# Supplementary Note: Sequence Changes in a Minibinder Against an HNH Homing Endonuclease

## The site and the starting design

The site on this target poses a mixed chemical problem. One part is strongly basic, with K37, R53, R56, R79 and K93 offering positive charge. Beside it, the helical stretch from C92 to V106 presents a greasier surface built from I96, V97, A99, Y100, Y102 and L103. A binder has to answer the charges with acids and cover the greasy stretch with nonpolar side chains, within one small interface.

The target was an HNH homing endonuclease, or possibly one domain of it; such enzymes cut DNA at specific sequences. Every structure described here was modelled, and every effect on binding was read from a computed estimate of the interface, not from an experiment.

Target sequence: MEKWKDIVEYEGLYQVSNLGNVYSFKTNKYLKPSGDKYLHVILSKNNRTKTVRIHRLVAEAFIPNQDNKPQVNHIDGDRYNNNVKNLEWLTCKENIVHAYDYLGKVASTTNAHNSNKVRCEVIEKSNGNSIIFDSIKEAENYYGVHTNTFSRAITKQNGKMRKYNIRKLD

The binder was an 84-residue minibinder made of four helices.

Starting binder sequence: MPLPSEADAEIAALAEIARDAMEEILAELRAQGIPPTRESLLAAIDDPGLSPLDRMRRRFAERGIDPDDMNLAFNEYVRRLRQQ

Folding the sequences together gives this model.
Amino acid sequence: MEKWKDIVEYEGLYQVSNLGNVYSFKTNKYLKPSGDKYLHVILSKNNRTKTVRIHRLVAEAFIPNQDNKPQVNHIDGDRYNNNVKNLEWLTCKENIVHAYDYLGKVASTTNAHNSNKVRCEVIEKSNGNSIIFDSIKEAENYYGVHTNTFSRAITKQNGKMRKYNIRKLD
Amino acid sequence: MPLPSEADAEIAALAEIARDAMEEILAELRAQGIPPTRESLLAAIDDPGLSPLDRMRRRFAERGIDPDDMNLAFNEYVRRLRQQ
Repeated sequence: MEKWKDIVEYEGLYQVSNLGNVYSFKTNKYLKPSGDKYLHVILSKNNRTKTVRIHRLVAEAFIPNQDNKPQVNHIDGDRYNNNVKNLEWLTCKENIVHAYDYLGKVASTTNAHNSNKVRCEVIEKSNGNSIIFDSIKEAENYYGVHTNTFSRAITKQNGKMRKYNIRKLD
Repeated sequence: MPLPSEADAEIAALAEIARDAMEEILAELRAQGIPPTRESLLAAIDDPGLSPLDRMRRRFAERGIDPDDMNLAFNEYVRRLRQQ
């Protein structure tokens, strides 16, 4: 199941596999990957060296790129998993759309839990102080009350509590 | 997960740029009275010259970020959304 192809510009010197392995015909050894952000290897030709990213070597060798997409993405999010099955050519536009789809999932979950992004004003009765919060949850955390205390007061008691008056602003 | 690496810290910073770019795109759609959908998002991204994509590319370029780093930025942004 492992397949090998020549690396462009290094034909006869190095090959890359669909599993992310790189082989040197000069030394008859697999190259050891290194790197933090991306796994890479160092290729040598004519006494010159070049650091190349393994995920790009795999994608360039095994994945057609008719649309000339500029980026190679790790589908599972593991930047060390350079199996060809985990790689795809991608554009910045496609990245943005993918993130938007997940943003919709978060919004749907928030709506199911009675969204905490409703702005509110809390007035402390003892001193008259008024503070505006970006969410009811934020207000609950600030005053150290139990989860949903202010939310329930708004729903059940018209925002009136012993120590506080609360109202939604959105 | 092992101890955070320097790359992990850099990826976290890239995720902030990705979030800011998304918020900017959505803000532009709101300012134009256009409901956000996959289609309107794509149309806003394709607008040449002053598009949110060009602005994001400039922000990445100012930080010395290459094209593959955009994948890391958005993957981390999505990962953070999933944890909310």

In the starting model, helix 1 set M22, I25 and L26 against the target's greasy helix, while helix 2 added L41, L42 and I45 there. R38 paired with the target's D101. Helix 4 did the most varied work: D68 and D69 met the basic patch, F74 lay against N95, I96 and A99, and V78 and L81 reached Y102. Each mutant below is compared with the working design, meaning the best design up to that point.

## L26I

A quick pass on L26I suggested a replacement that was neutral for predicted binding. L26, in helix 1, packed on the target's Y100, and I26 did the same. The two side chains are equally nonpolar and equal in size, which probably explains the small effect. A contact between the binder's L41 and V97 disappeared without visible cost. The working design stayed as it was.

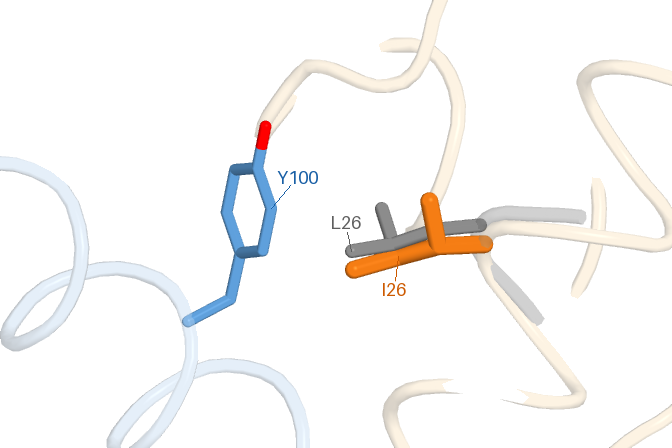
L26I beside the target's Y100, with the old side chain in gray, the new one in orange and the target residue in blue. In every panel, a dashed line is a polar contact in that particular model; the text follows the consensus of the predictions, so the two can differ.

## E6Y/N71F

With E6Y/N71F in place, predicted binding fell, and by a large margin. E6, in helix 1, had only grazed D36. N71, in helix 4, had done more: its side chain hydrogen-bonded to N95 and to the backbone of V72, and it packed on N73. The model gave no reliable placement for the mutant, so its new contacts are unknown. Phenylalanine cannot hydrogen-bond through its side chain, a likely handicap among such polar neighbors, though the pair was never separated. The working design was kept.

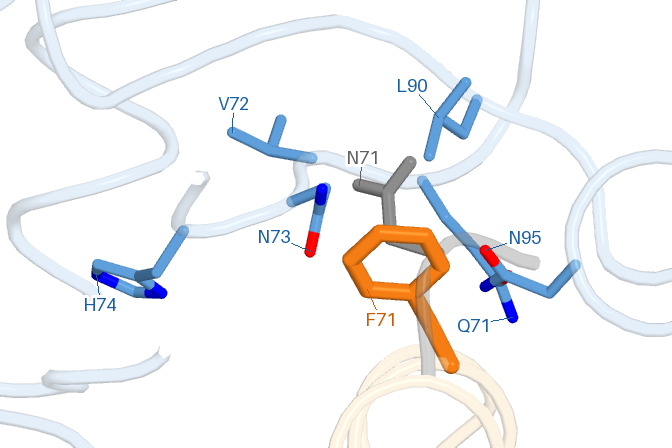
N71F near the target's Q71, V72, N73, H74, L90 and N95.

## I25Y/L72F

With I25Y/L72F, the mutant likely ranked far below the working design as a binder. I25, in helix 1, had packed on I96; L72, in helix 4, had covered K37, Y38 and R79. Both replacements brought in larger aromatic side chains, and the model could no longer place the binder with confidence. Excess bulk is a reasonable suspicion, but either change could have been responsible. Neither was carried forward.

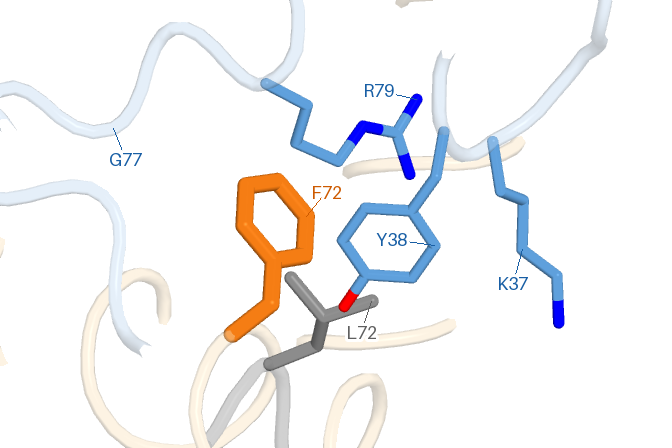
L72F near the target's K37, Y38, G77 and R79.

## E10W/L72H

What E10W/L72H was predicted to do to binding, relative to the working design, was reduce it severely. E10, in helix 1, had formed a salt bridge with K37, and L72 had packed on that same lysine along with Y38 and R79. Tryptophan carries no charge to pair with K37, and histidine is more polar than leucine. Both losses may have mattered, but the mutant had no dependable modelled position from which to judge them. The working design was unchanged.

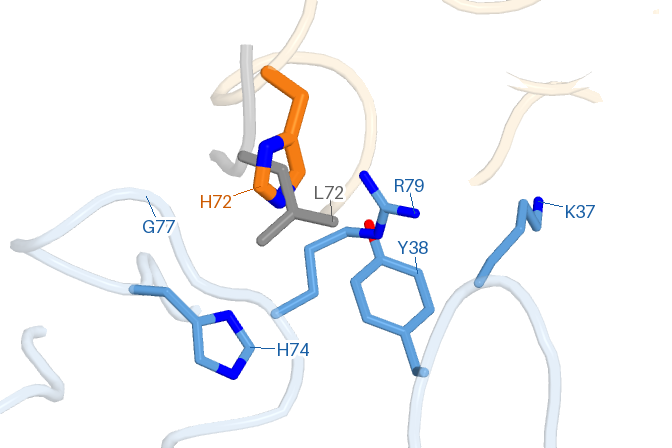
L72H near the target's K37, Y38, H74, G77 and R79.

## I25M/D68T

Computed I25M/D68T against the working design; the outcome was strongly negative for predicted binding. I25 had made a single packing contact, with I96. D68, at the start of helix 4, had been far busier: salt bridges to R53 and R56, side-chain hydrogen bonds to H55 and the backbone of V72, and a backbone hydrogen bond to Y38. Threonine is uncharged and so cannot form those salt bridges, which may account for much of the fall. The binding pose was again uncertain, and the pair left the blame unassigned. The working design stood.

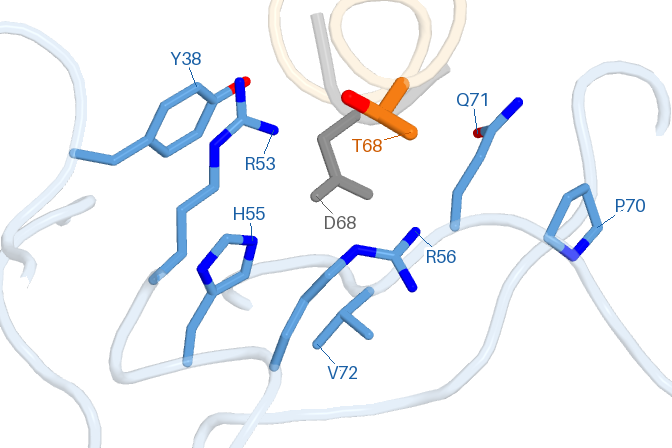
D68T near the target's Y38, R53, H55, R56, P70, Q71 and V72.

## M22D/V78W

First impressions of M22D/V78W were of a binding-neutral mutant, as modelled. M22, in helix 1, had packed on I96, A99, Y100 and L103, whereas D22 only brushed Y100. In helix 4, V78 had touched H98, A99 and Y102; W78 kept the first two, gained N95 and gave up Y102. The larger tryptophan may have offset the loss of nonpolar cover at position 22, but the pair cannot show this. The mutant was not adopted.

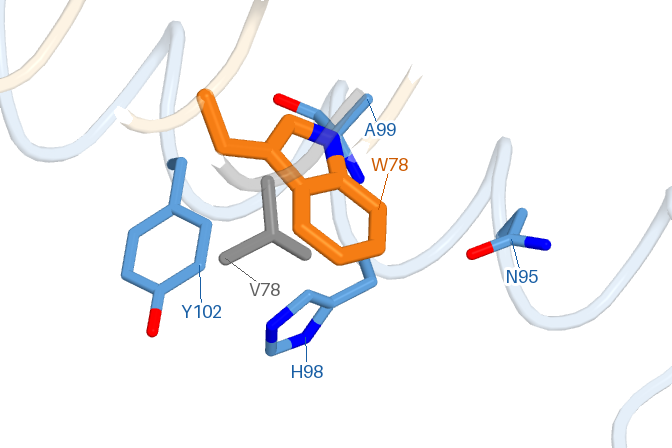
V78W near the target's N95, H98, A99 and Y102.

## D68L

With D68L in place, predicted binding dropped steeply. This replacement was made alone, so the drop belongs to position 68. Leucine is nonpolar and can supply neither the salt bridges to R53 and R56 nor the side-chain hydrogen bonds that D68 had made. Loss of the negative charge beside two arginines is the likeliest reason. The mutant's own placement was not trustworthy, so no replacement contacts can be described. D68 remained in the working design.

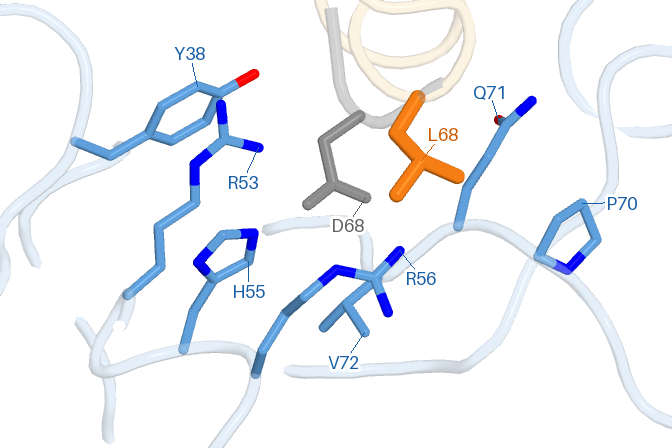
D68L near the target's Y38, R53, H55, R56, P70, Q71 and V72.

## M70E/F74L

With M70E/F74L, the binder likely ranked far below the working design. Both residues sit in helix 4. M70 had packed on Q71 and C92, and F74 on N95, I96 and A99. Leucine lacks phenylalanine's aromatic ring, and glutamate puts a charge where a nonpolar side chain had been; either may have hurt. With no settled pose for the mutant, the two effects could not be told apart. The working design was retained.

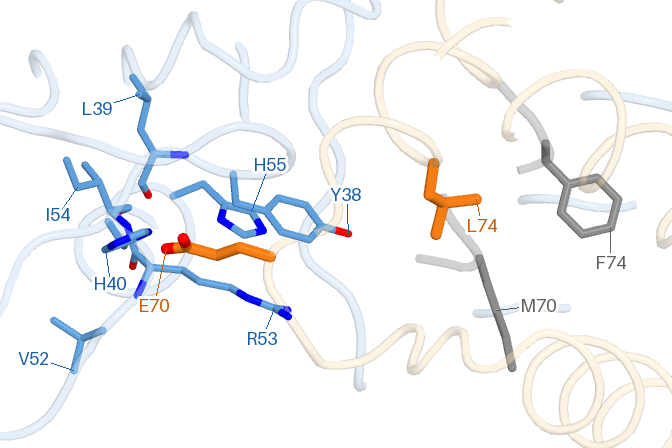
M70E and F74L in the modelled complex, near the target's Y38, L39, H40, V52, R53, I54 and H55.

## F74W

What F74W was predicted to do to binding, relative to the working design, was improve it. W74 packed on the same three target residues as F74 had: N95, I96 and A99. Tryptophan is larger and still aromatic, so it probably covered that surface more fully. Elsewhere, P67 gained contact with P70 and N71 with Q71 and N73, while I11 lost R79, L41 lost V97 and D68 lost its bond to the backbone of V72. The mutant became the working design.

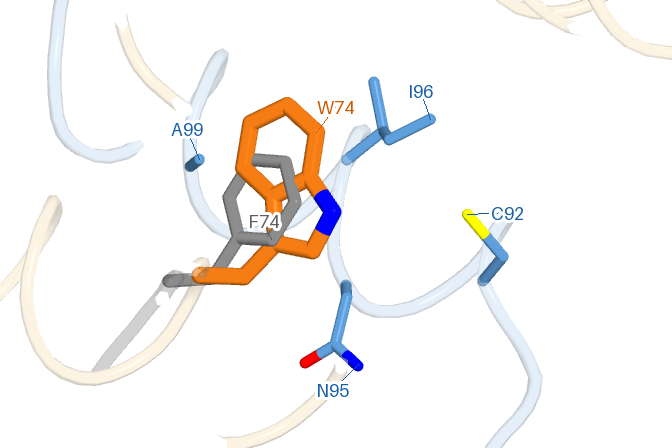
F74W near the target's C92, N95, I96 and A99.

## I45V

Computed I45V against the working design; the outcome was positive for predicted binding. I45, in helix 2, had packed on K93 and I96, and the slightly smaller V45 touched both as well. The local contacts therefore do not explain the gain. Small changes appeared in helix 4, where D68 regained its hydrogen bond to the backbone of V72, D69 packed on K37 and L72 packed on R79. V45 joined W74 in the working design.

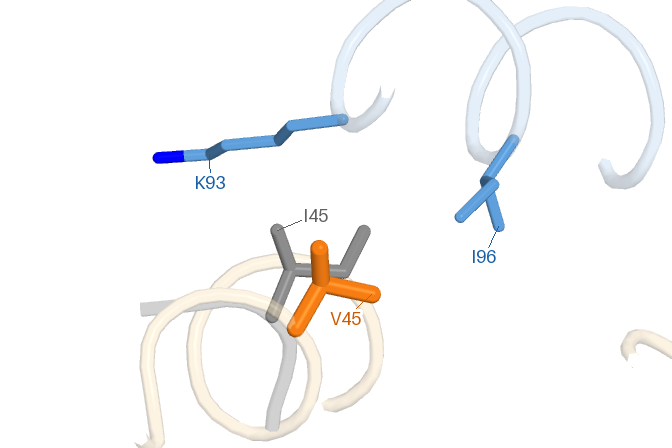
I45V near the target's K93 and I96.

## R38H/Q84W

A quick look at R38H/Q84W pointed to a mutant that was badly hurt in predicted binding. R38, in helix 2, had packed on V97 and D101 and formed a salt bridge with D101. H38 kept the packing but had only a hydrogen bond to D101. Q84, at the chain's end, had merely skimmed V106, and W84 packed on T110 instead. The weaker charge pairing at D101 may have contributed, but the share of each replacement is unknown. Both were dropped.

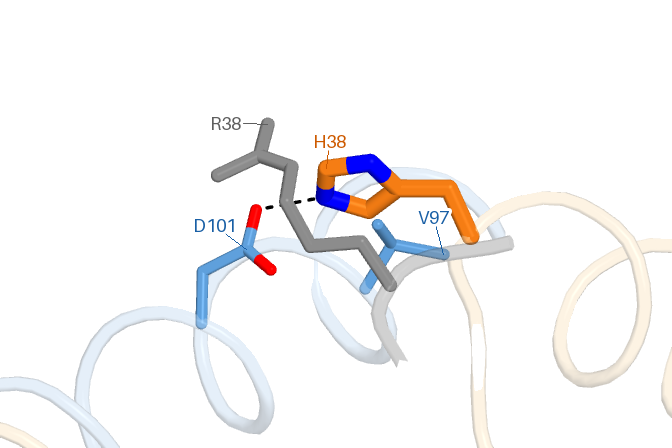
R38H near the target's V97 and D101.

## P35A/M70P

With P35A/M70P in place, predicted binding fell sharply. P35, in the loop between helices 1 and 2, had made slight contact with Y142. M70 by now only grazed Q71 and N95. The mutant could not be placed reliably, and such minor contacts do not explain so large a loss. The working design still carried P35 and M70.

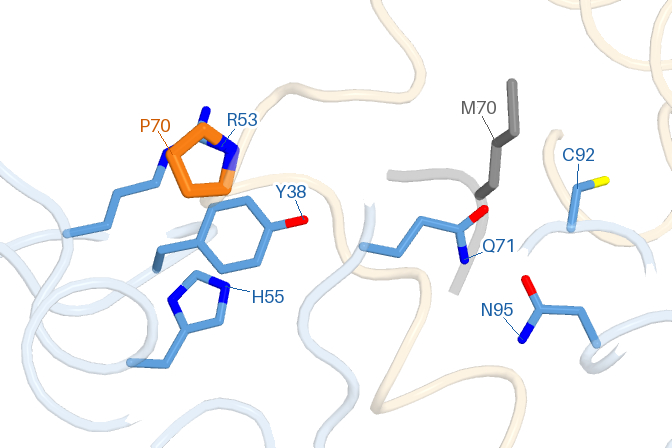
M70P near the target's Y38, R53, H55, Q71, C92 and N95.

## L42E/M70Q

With L42E/M70Q, the binder likely ranked above the working design. L42, in helix 2, had packed on K93 and V97, and E42 stayed against both. A negative charge beside K93 is a plausible benefit. In helix 4, Q70 made only light contact with Q71, as M70 had. The gain came despite losing the three helix 4 contacts that had appeared with I45V, and it cannot be credited to one replacement. Both entered the working design.

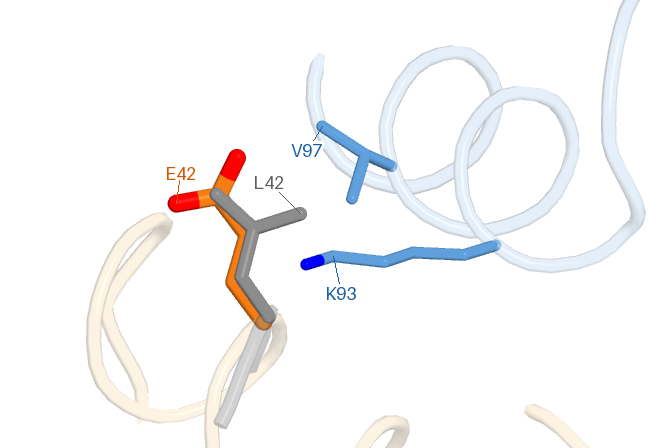
L42E near the target's K93 and V97.

## D8E/D46N

What D8E/D46N was predicted to do to binding, relative to the working design, was reduce it. Neither D8 nor E8, in helix 1, held a lasting contact with the target. D46, in helix 2, had formed a salt bridge with K93; the uncharged N46 managed only a hydrogen bond, and E42 lost its packing on K93. The missing charge may have contributed, but this pair alone cannot settle it. D8 and D46 stayed.

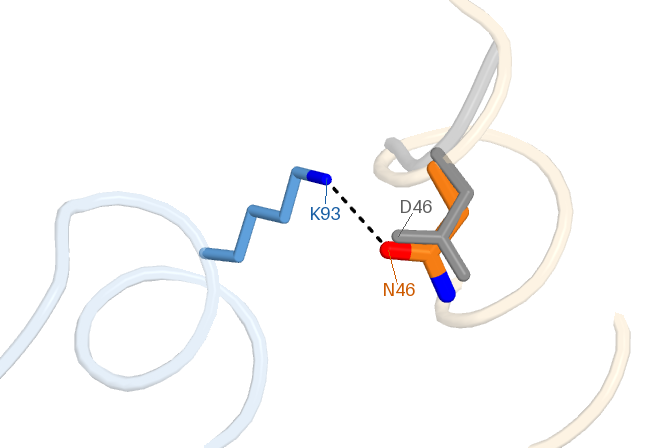
D46N near the target's K93.

## Q32D

Computed Q32D against the working design; the outcome was negative for predicted binding. Q32 lies near the end of helix 1, and neither it nor D32 held any lasting contact with the target. The replacement added a negative charge, but the contacts give no reason for the loss. Q32 was kept.

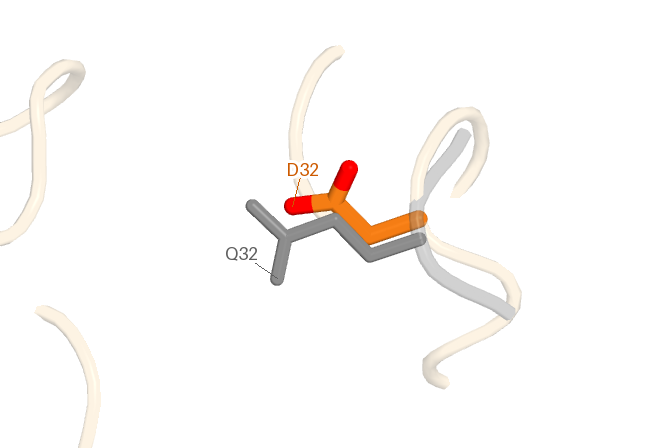
Q32D in helix 1, with no target residue close enough to be drawn.

## L41V/D46N

An initial reading of L41V/D46N was binding-neutral, as modelled. L41, in helix 2, had packed on I96, V97 and Y100, while the smaller V41 kept only Y100. N46 scarcely met K93, and E42 again lost its packing there. New contacts from I11 to K37, I25 to I96 and P36 to Y100 may have compensated. Since D46N was present here too, losing its salt bridge was evidently not decisive in every setting. The working design did not change.

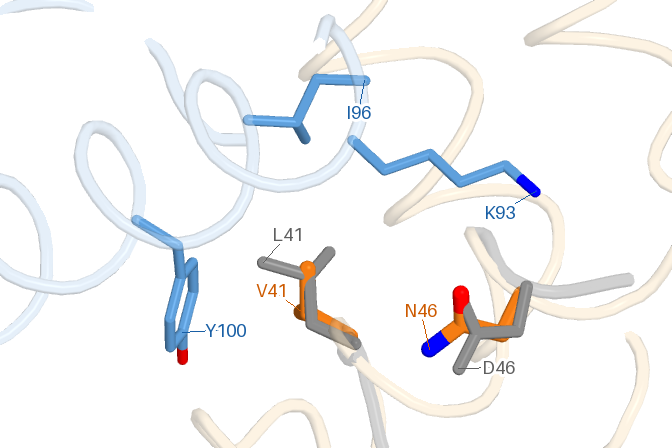
L41V and D46N near the target's K93, I96 and Y100.

## W74V

With W74V in place, predicted binding fell by a wide margin. V74 still packed on N95 and I96 but lost A99, and both L41 and V45 lost I96. New contacts from L53 to I96 and R57 to C92, and a hydrogen bond from N71 to Q71, did not make up for this. Valine is much smaller than tryptophan and has no aromatic ring, which probably left the surface poorly covered. W74 was retained.

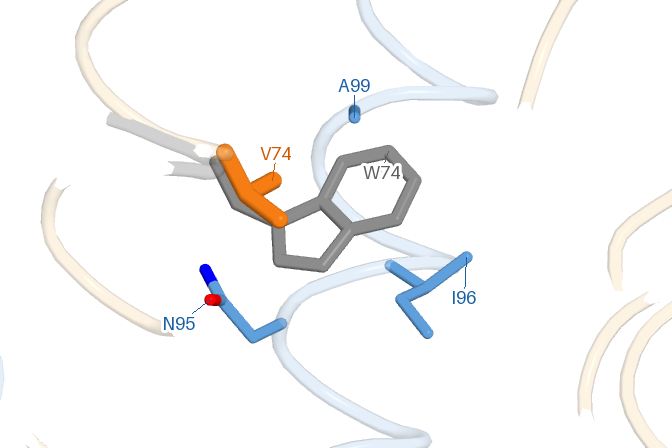
W74V near the target's N95, I96 and A99.

## The selected design

The best design overall was the one carrying F74W, I45V, L42E and M70Q. It was predicted to bind far better than the starting design, and its modelled interface was confident.

Selected binder sequence: MPLPSEADAEIAALAEIARDAMEEILAELRAQGIPPTRESLEAAVDDPGLSPLDRMRRRFAERGIDPDDQNLAWNEYVRRLRQQ

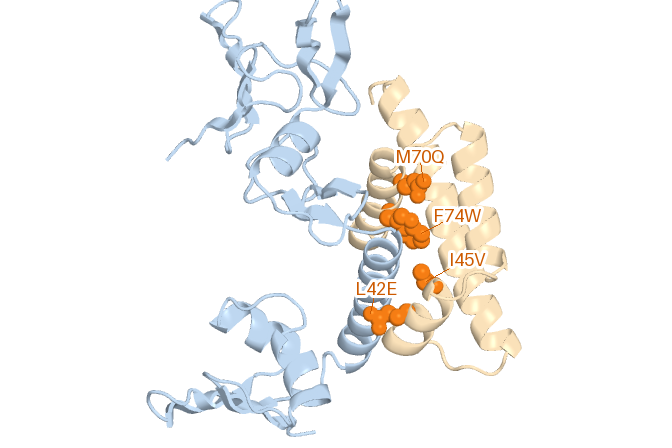
The whole complex, with the target in pale blue, the binder in pale orange and the side chains that differ from the start as orange spheres.

## What this target wants from a binder

The predictions favor a large aromatic side chain at position 74, against N95, I96 and A99. Tryptophan surpassed phenylalanine, and valine did poorly when tested alone; leucine also fared badly, though alongside another change.

They also favor an acid at position 68, facing R53, R56 and H55. Leucine alone was very costly there, and threonine failed as part of a pair. E10, D66 and D69 answer the same basic patch, but only E10 was varied, and never alone.

Around K93, valine suited position 45, and glutamate at 42 was promising, though it arrived together with Q70. D46 pairs with K93, yet its replacement by asparagine gave mixed results. R38 appears worth keeping opposite D101, with the caution that histidine was tried only beside a second change.

Nonpolar cover from M22, L26 and L41 suits the Y100 region, with some tolerance: isoleucine served at 26, and changes at 22 and 41 were absorbed within pairs. Leucine at 72 and asparagine at 71 look prudent, since the bulkier or more polar substitutes there accompanied large losses, always in company.

The clearest things to avoid are removing the acid at 68 and shrinking the side chain at 74. Position 32 adds a caution: a residue without target contacts can still affect the prediction.